# Designing a minibinder against a Required for excision 1-B domain-containing protein

The surface covered by this binder is a long stretch of helices, with charged side chains at one end, hydrophobic ones through the middle, and an aromatic patch beside a loop at the other end. It belongs to a vertebrate Required for excision 1-B domain-containing protein. All structures and binding outcomes here are computed predictions, not measurements.

Target sequence: MAEDDVASLVHRFYTLQTERVEAYHLFEEGHRAYLRSAPNYDFPRYRQLVHEITVAFSGISRDILQIKEKLGGPSGRADLAQHLARLQEKEKEKLELTAQLQLAKQNVQDQPGEEAHVEEVRQLKHRLIQTIETISEILQDFKYDSEEIG

Starting binder, 93 residues: KKIEELEEELEILDEMIILQFLGLIFLQRALAAAEKEKEKKKKSGGDDDDDDDIDERIKELKKELRSETKEFVELLEKKGEFIKEIEKEKKKK

Computed backbone of the complex, before any changes:
Amino acid sequence: MAEDDVASLVHRFYTLQTERVEAYHLFEEGHRAYLRSAPNYDFPRYRQLVHEITVAFSGISRDILQIKEKLGGPSGRADLAQHLARLQEKEKEKLELTAQLQLAKQNVQDQPGEEAHVEEVRQLKHRLIQTIETISEILQDFKYDSEEIG
Amino acid sequence: KKIEELEEELEILDEMIILQFLGLIFLQRALAAAEKEKEKKKKSGGDDDDDDDIDERIKELKKELRSETKEFVELLEKKGEFIKEIEKEKKKK
Repeated sequence: MAEDDVASLVHRFYTLQTERVEAYHLFEEGHRAYLRSAPNYDFPRYRQLVHEITVAFSGISRDILQIKEKLGGPSGRADLAQHLARLQEKEKEKLELTAQLQLAKQNVQDQPGEEAHVEEVRQLKHRLIQTIETISEILQDFKYDSEEIG
Repeated sequence: KKIEELEEELEILDEMIILQFLGLIFLQRALAAAEKEKEKKKKSGGDDDDDDDIDERIKELKKELRSETKEFVELLEKKGEFIKEIEKEKKKK
């Protein structure tokens, strides 16, 4: 009830998006630590990280979807709700690419000198950059439309 | 709408499935690495007494693989339930 106005929902959304970006940084740092634990890979520590990331991302996504429903329903801002729907599609793509990239980076480490693995990492990084750029465009559209009235 | 709510829950579930699958792949790789290390020592004529640490690590990894696989299957079953419910709701219009 106290957070039903559009400004509050938009502020909460940006907080959640910042938390998601921070979670990606922690995920990447933990994966690098896992790779450095070779040849006795520290899977128990990596498993705990993946569990914590899963809880964080699923919680963030659930909260964003609740904001989307409030924007599209009671607030009458279907335009903002649609941007959040587009965002969640691209964030799923980003997660898939991040996972594929982690697997490819281990292949490079495990089979050094195999150029196919290095090329796969390069291709995945390129696709990830494109996905991140699309997310940035969606966030710009959301910001513009959320500020249009005032 | 009920269908939209179910589709949103499916989105969250798909994220969980992606991450659980990732964990399974790294676990399989960790297990394969441990088994390869055991075979390497065996072929080089190493003493079997040093295998106790490797054997315990392999045992733990196999136990974790069974547990993580069970969790993965549970997520897939839940996804199937959501898909069936969405189909049921579409028939109601």

The binder's first helix runs along this surface, while its second, carrying position 57 and the later positions discussed, meets the loop end. Each candidate is compared with the parent sequence, the best design so far. Residues belong to the binder unless marked as the target's.

## 1. E8N + R29K

E8 rests on target L65 and forms a salt bridge with target K68. R29 hydrogen-bonds to target Q106, N107 and the L103 backbone. Does this pair of substitutions improve recognition of the target?

Prediction: No; recognition is about the same, and the parent stays. N8 keeps target L65 but loses the salt bridge, while K29 retains only the hydrogen bond to target N107. The lost bonds may contribute little.

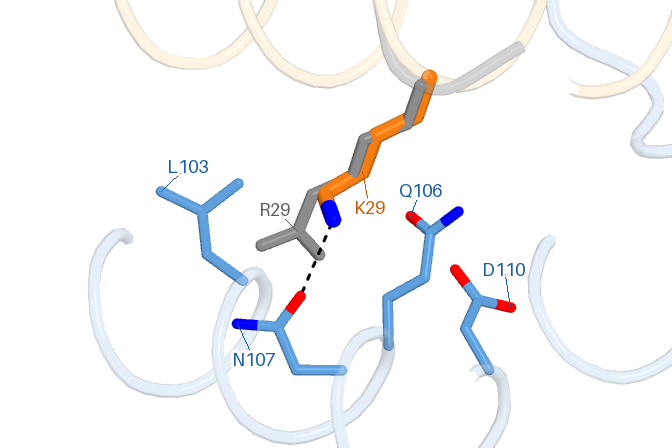
R29K near target L103, Q106, N107 and D110, with the old side chain gray, the new one orange and target residues blue. Throughout, dashed lines are the polar contacts of just the one model drawn; the discussion ignores those that don't recur across predictions.

## 2. E15A + L22F

E15 hydrogen-bonds to target S61 and touches target L95. L22 nestles among target F27, A99 and L103. Do these changes weaken or strengthen binding?

Prediction: They weaken it greatly, and the parent stays. The model cannot place this candidate reliably, so its contacts are unknown. A lost hydrogen bond, crowding by the larger ring, or both could be responsible.

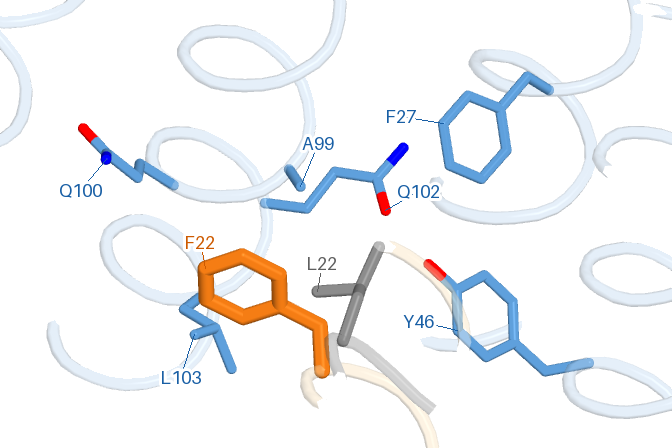
L22F with target F27, Y46, A99, Q102 and L103.

## 3. E9Q + R57E

E9 forms a salt bridge with target R62, and R57 hydrogen-bonds to target N40. Hypothetically, would these substitutions make binding worse or better?

Prediction: Neither, so the parent stays. Both new residues lack a lasting contact with the target, suggesting that these two polar links are dispensable.

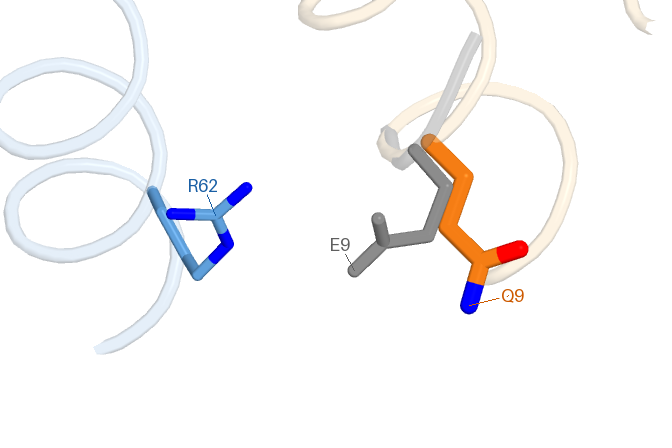
E9Q beside target R62.

## 4. F26M + E64L

F26 lies among target H31, Y34, F43, Y46, Q102, L103 and Q106. E64 forms a salt bridge with target R47. Does this pair confer improved recognition?

Prediction: Yes, recognition improves, and this candidate becomes the parent. M26 keeps target Y34, F43, Y46 and L103, and its backbone hydrogen-bonds to that Y34. L64 trades the salt bridge for contact with target F43. Covering this aromatic ring with a nonpolar side chain plausibly helps, though neither substitution is tested alone.

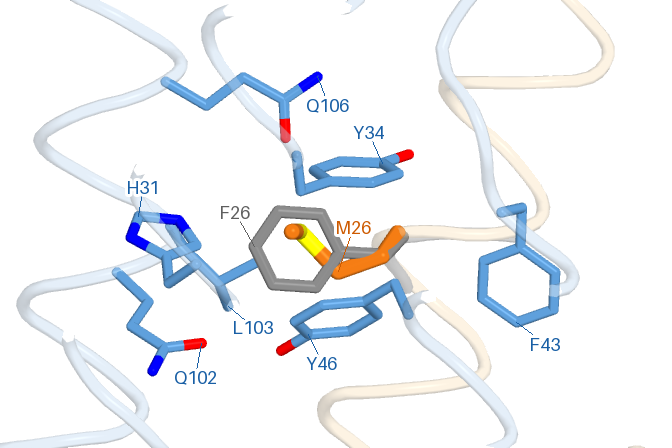
F26M among target H31, Y34, F43, Y46, Q102, L103 and Q106.

## 5. A33H + E37R

A33 only grazes target P39 and Y41, as E37 does target P39 and N40. Do the substitutions weaken or strengthen binding?

Prediction: Neither; it holds steady, and the parent stays. H33 meets target Y41 and hydrogen-bonds to target D110, while R37 bonds to target N40. At the rim, such bonds may merely replace bonds to water.

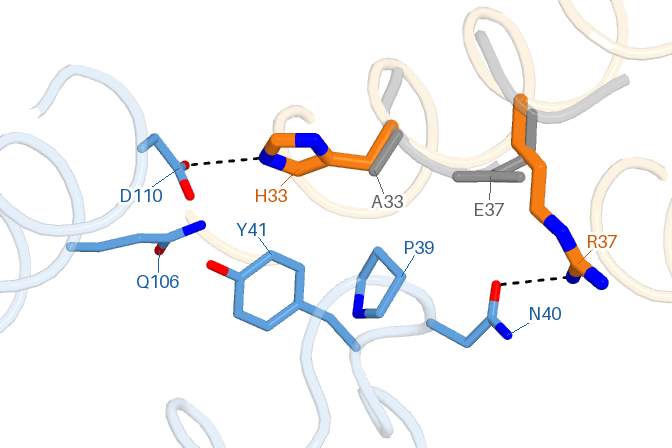
A33H and E37R near target P39, N40, Y41, Q106 and D110.

## 6. E4D + E71D

E4 forms a salt bridge with target K68 but sits near the like-charged target E69. E71 pairs with target R47. Would shortening both acids make binding worse or better?

Prediction: Neither, and the parent is kept. Both aspartates fall out of regular contact with the target, so these outlying salt bridges appear to add little.

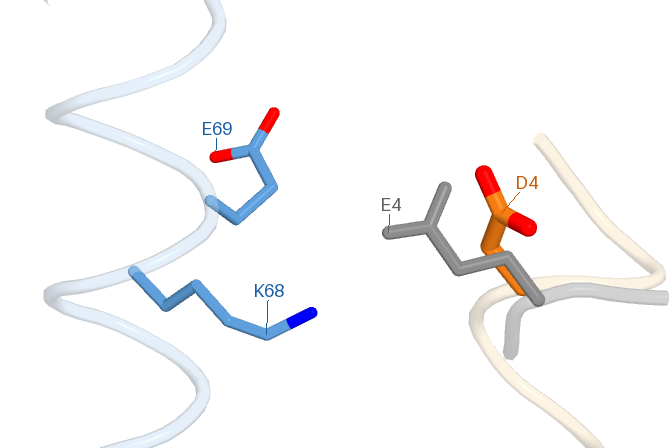
E4D near target K68 and E69.

## 7. E8W + L22I

E8 contacts target L65 and K68, while L22 touches target F27, A99, Q102 and L103. Does this pair improve recognition?

Prediction: No, recognition worsens sharply, and the parent stays. W8 lies against target L65 and E69 without the salt bridge, and I22 loses target F27. Isoleucine branches closer to the backbone and may fit this pocket poorly, but the bulky tryptophan could also be at fault.

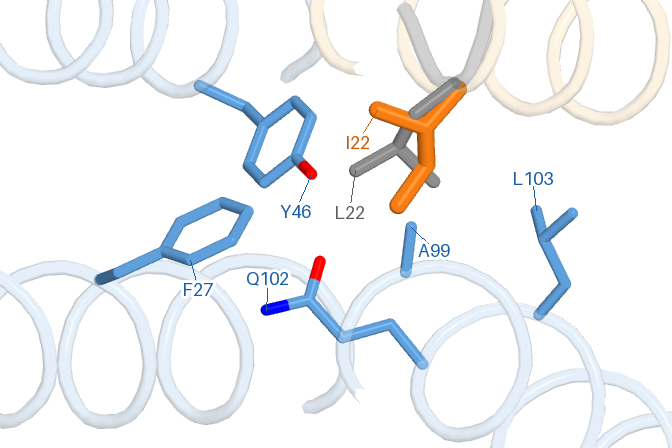
L22I among target F27, Y46, A99, Q102 and L103.

## 8. E4Y + M26L

E4 pairs with target K68, and M26 sits against target Y34, F43, Y46 and L103. Do these changes weaken or strengthen binding?

Prediction: Neither; binding is steady and the parent remains. Y4 rests on target E69, and L26 reproduces methionine's contacts. The aromatic patch seems to accept either nonpolar shape.

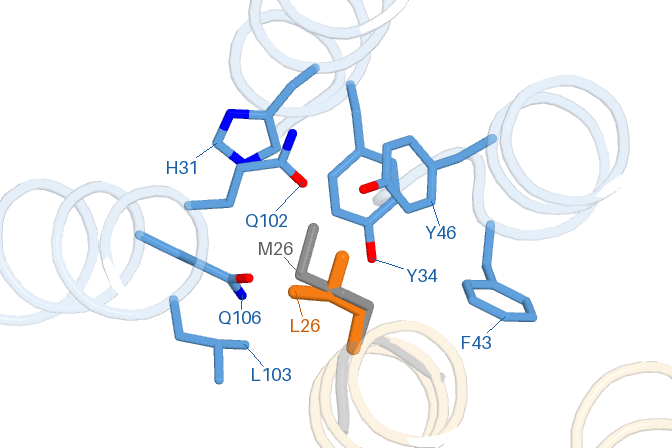
M26L among target H31, Y34, F43, Y46, Q102, L103 and Q106.

## 9. M26Y + E68D

M26 occupies the target's aromatic patch, and E68 lies against target R47, forming a salt bridge. Would this candidate bind worse or better?

Prediction: About equally, so the parent stays. Y26 keeps the same nonpolar neighbors and hydrogen-bonds to target H31 and the Q102 backbone. D68 preserves the salt bridge. Since a ring is tolerated here, smaller size at position 26 is a doubtful explanation for candidate 4.

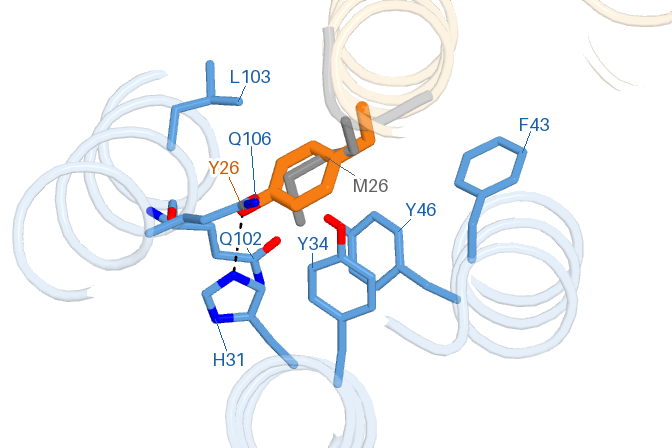
M26Y among target H31, Y34, F43, Y46, Q102, L103 and Q106.

## 10. E11D + R29K

E11 just brushes target L65 and Q88, while R29 bonds to target L103, Q106 and N107. Do these substitutions confer improved recognition?

Prediction: No; recognition is essentially unaffected, and the parent stays. D11 gains a salt bridge with target K92, and K29 one with target D110. Water may screen these charges, and lost contacts, including I18 with target L95, may offset any gain.

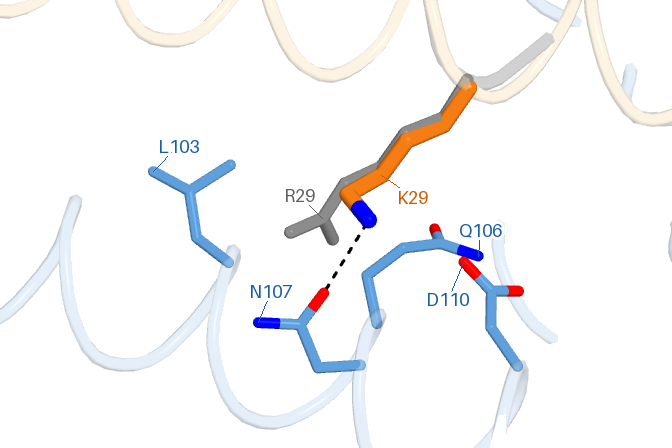
R29K near target L103, Q106, N107 and D110.

## 11. I12H + I18S

I12 lies against target S58, R62 and L65, and I18 against target L95 and E96. Does replacing them weaken or strengthen binding?

Prediction: It weakens binding greatly, and the parent stays. No trustworthy bound arrangement emerges. Making both residues polar probably strips hydrophobic surface from the first helix, although their separate effects are unknown.

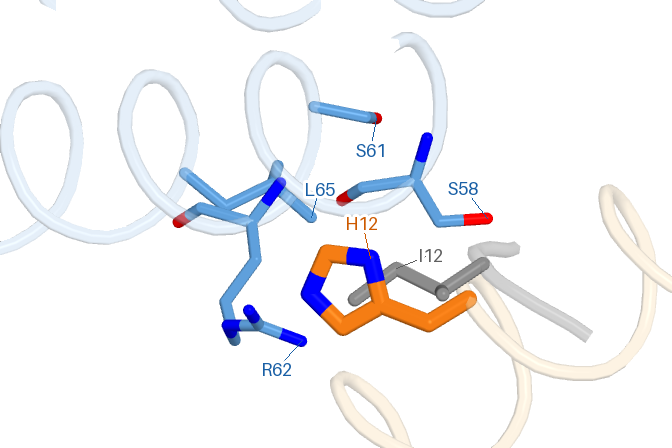
I12H near target S58, S61, R62 and L65.

## 12. E4D + L27K

E4 pairs with target K68, and L27 leans on target F43. Hypothetically, would these changes make binding worse or better?

Prediction: Much worse, so the parent stays. D4 loses its contact, while K27 touches target F43 and brings its positive charge up to target R47. Because E4D is tolerated in candidate 6, repulsion involving the lysine is the likelier cause.

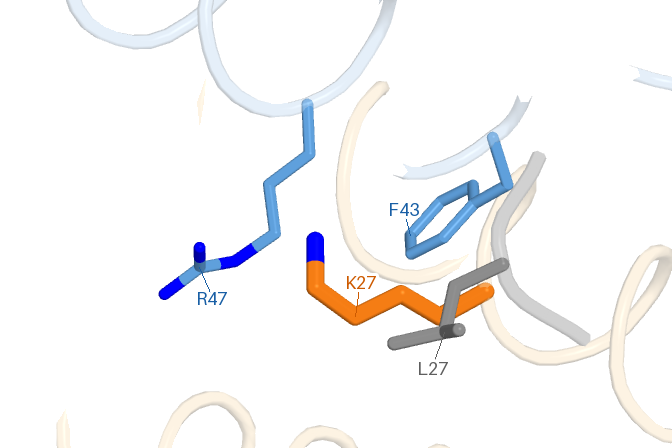
L27K beside target F43 and R47.

## 13. E8N + L27A

E8 touches target L65 and pairs with target K68, while L27 contacts target F43. Does this pair improve recognition?

Prediction: Yes, and this candidate becomes the parent, retaining F26M + E64L. N8 keeps target L65 and hydrogen-bonds to target E69. A27 still touches target F43, now joined by A30. A small residue may let the helix settle against that ring, and asparagine removes a negative charge near target E69. E8N brings no gain in candidate 1, hinting at L27A, but its partner and parent differ there.

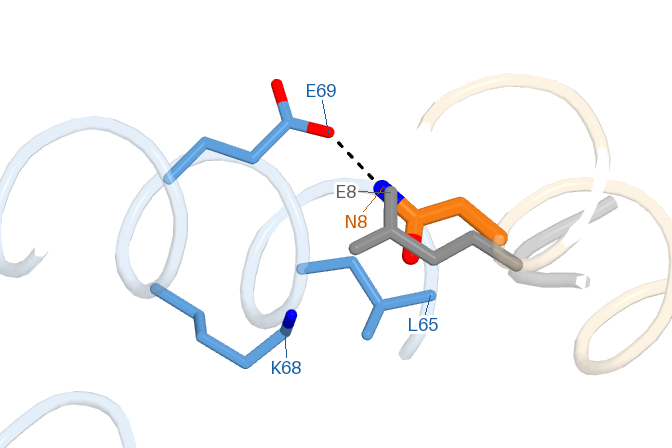
E8N near target L65, K68 and E69.

## 14. A27F + A33I

A27 touches target F43, and A33 touches target Y41. Does enlarging both weaken or strengthen binding?

Prediction: It weakens binding, and the parent stays. The new phenylalanine contacts target F43 and R47, and I33 stays on target Y41, but R57 loses its hold on target N40 and Y41. Added bulk at either position may push the binder away from the loop.

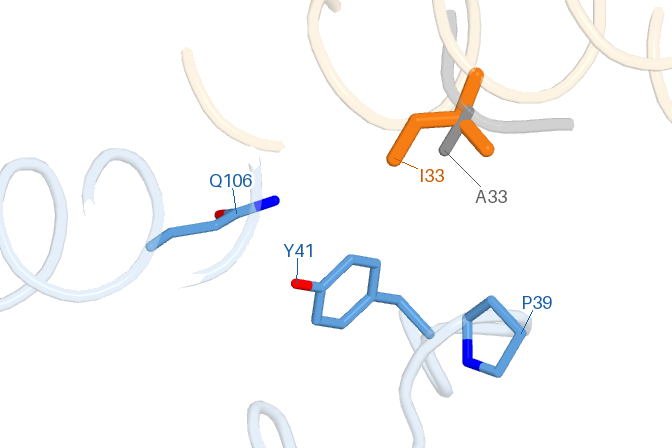
A33I near target P39, Y41 and Q106.

## 15. I25M + R29M

I25 rests on target L103, and R29 hydrogen-bonds to target L103, Q106 and N107. Would two methionines make binding worse or better?

Prediction: Neither, and the parent is kept. M25 maintains the contact with target L103, while M29 lies along target Q106 and N107 without hydrogen bonds. Position 29 apparently needs neither those bonds nor a charge.

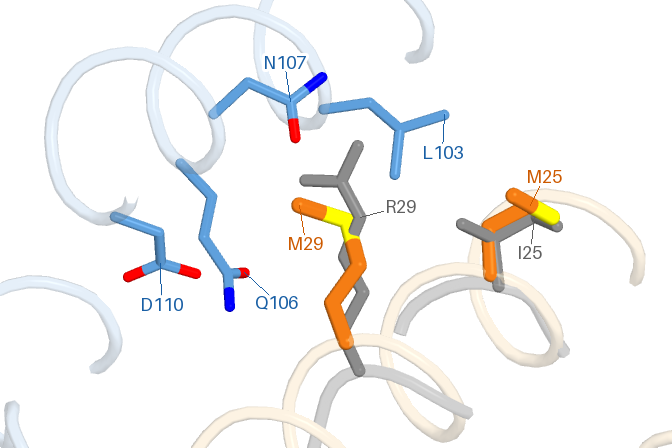
I25M and R29M near target L103, Q106, N107 and D110.

## 16. M16Q + G23V

M16 contacts target T54, and G23 scarcely reaches target F43. Do these substitutions confer improved recognition?

Prediction: No; recognition is about unchanged, and the parent stays. Q16 keeps target T54 and hydrogen-bonds to target S58, while V23 meets target F43 and V50. Losses elsewhere, including L19's contact with target I53, may cancel these additions.

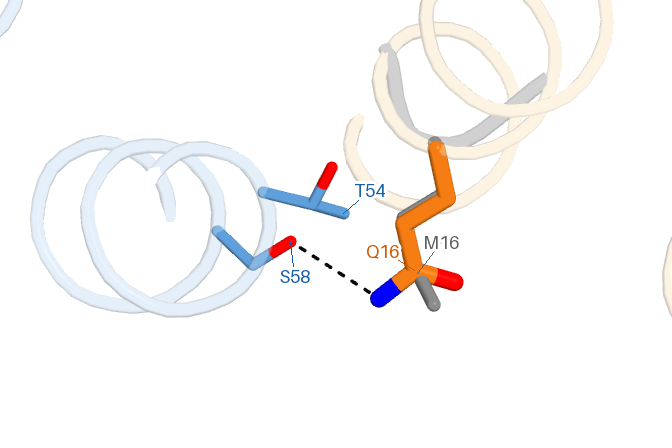
M16Q near target T54 and S58.

## 17. I12V + R29K

I12 sits against target S58, R62 and L65, and R29 bonds to target L103, Q106 and N107. Does this pair weaken or strengthen binding?

Prediction: Neither; it is steady, and the parent stays. V12 exchanges target L65 for S61, and K29 keeps the bond to target N107. A smaller nonpolar residue seems sufficient at position 12.

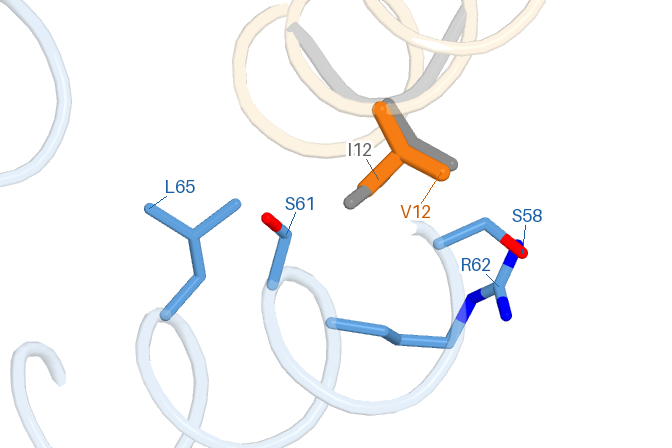
I12V near target S58, S61, R62 and L65.

## What this target wants

The best design is candidate 13, carrying E8N + F26M + L27A + E64L, and it is predicted to bind far better than the start.

Final binder: KKIEELENELEILDEMIILQFLGLIMAQRALAAAEKEKEKKKKSGGDDDDDDDIDERIKELKKLLRSETKEFVELLEKKGEFIKEIEKEKKKK

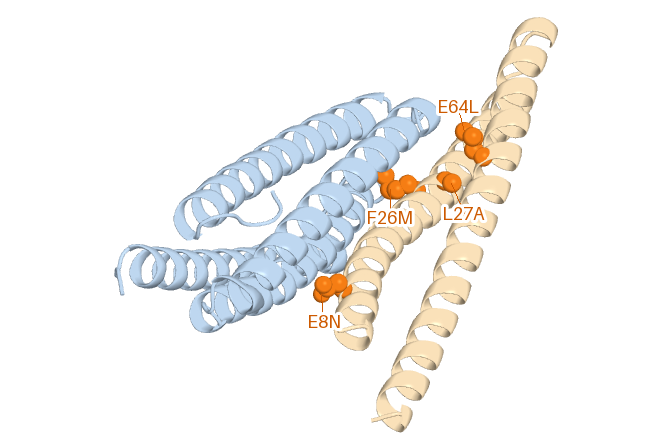
The final complex, with the target pale blue, the binder pale orange and side chains that differ from the start as orange spheres.

The predictions favor a nonpolar stripe along the first helix: isoleucine or valine at 12, I18 against target L95, and L19 and L22 against target F27 and its neighbors. They also favor keeping E15, bonded to target S61, though it is only changed together with L22, and L19 is never varied.

Around target F43, the models prefer a large, mostly nonpolar residue at 26 (methionine, leucine or tyrosine), alanine at 27 and leucine at 64. Positions 4, 9, 29, 57 and 71 appear forgiving, and extra polar bonds at the rim bring no clear predicted benefit.

The predictions argue against positive charge at 27 near target R47, enlarging 27 and 33 together, and making 12 and 18 both polar. Replacing L22 and placing tryptophan at 8 also look risky, although each of these warnings rests on paired substitutions.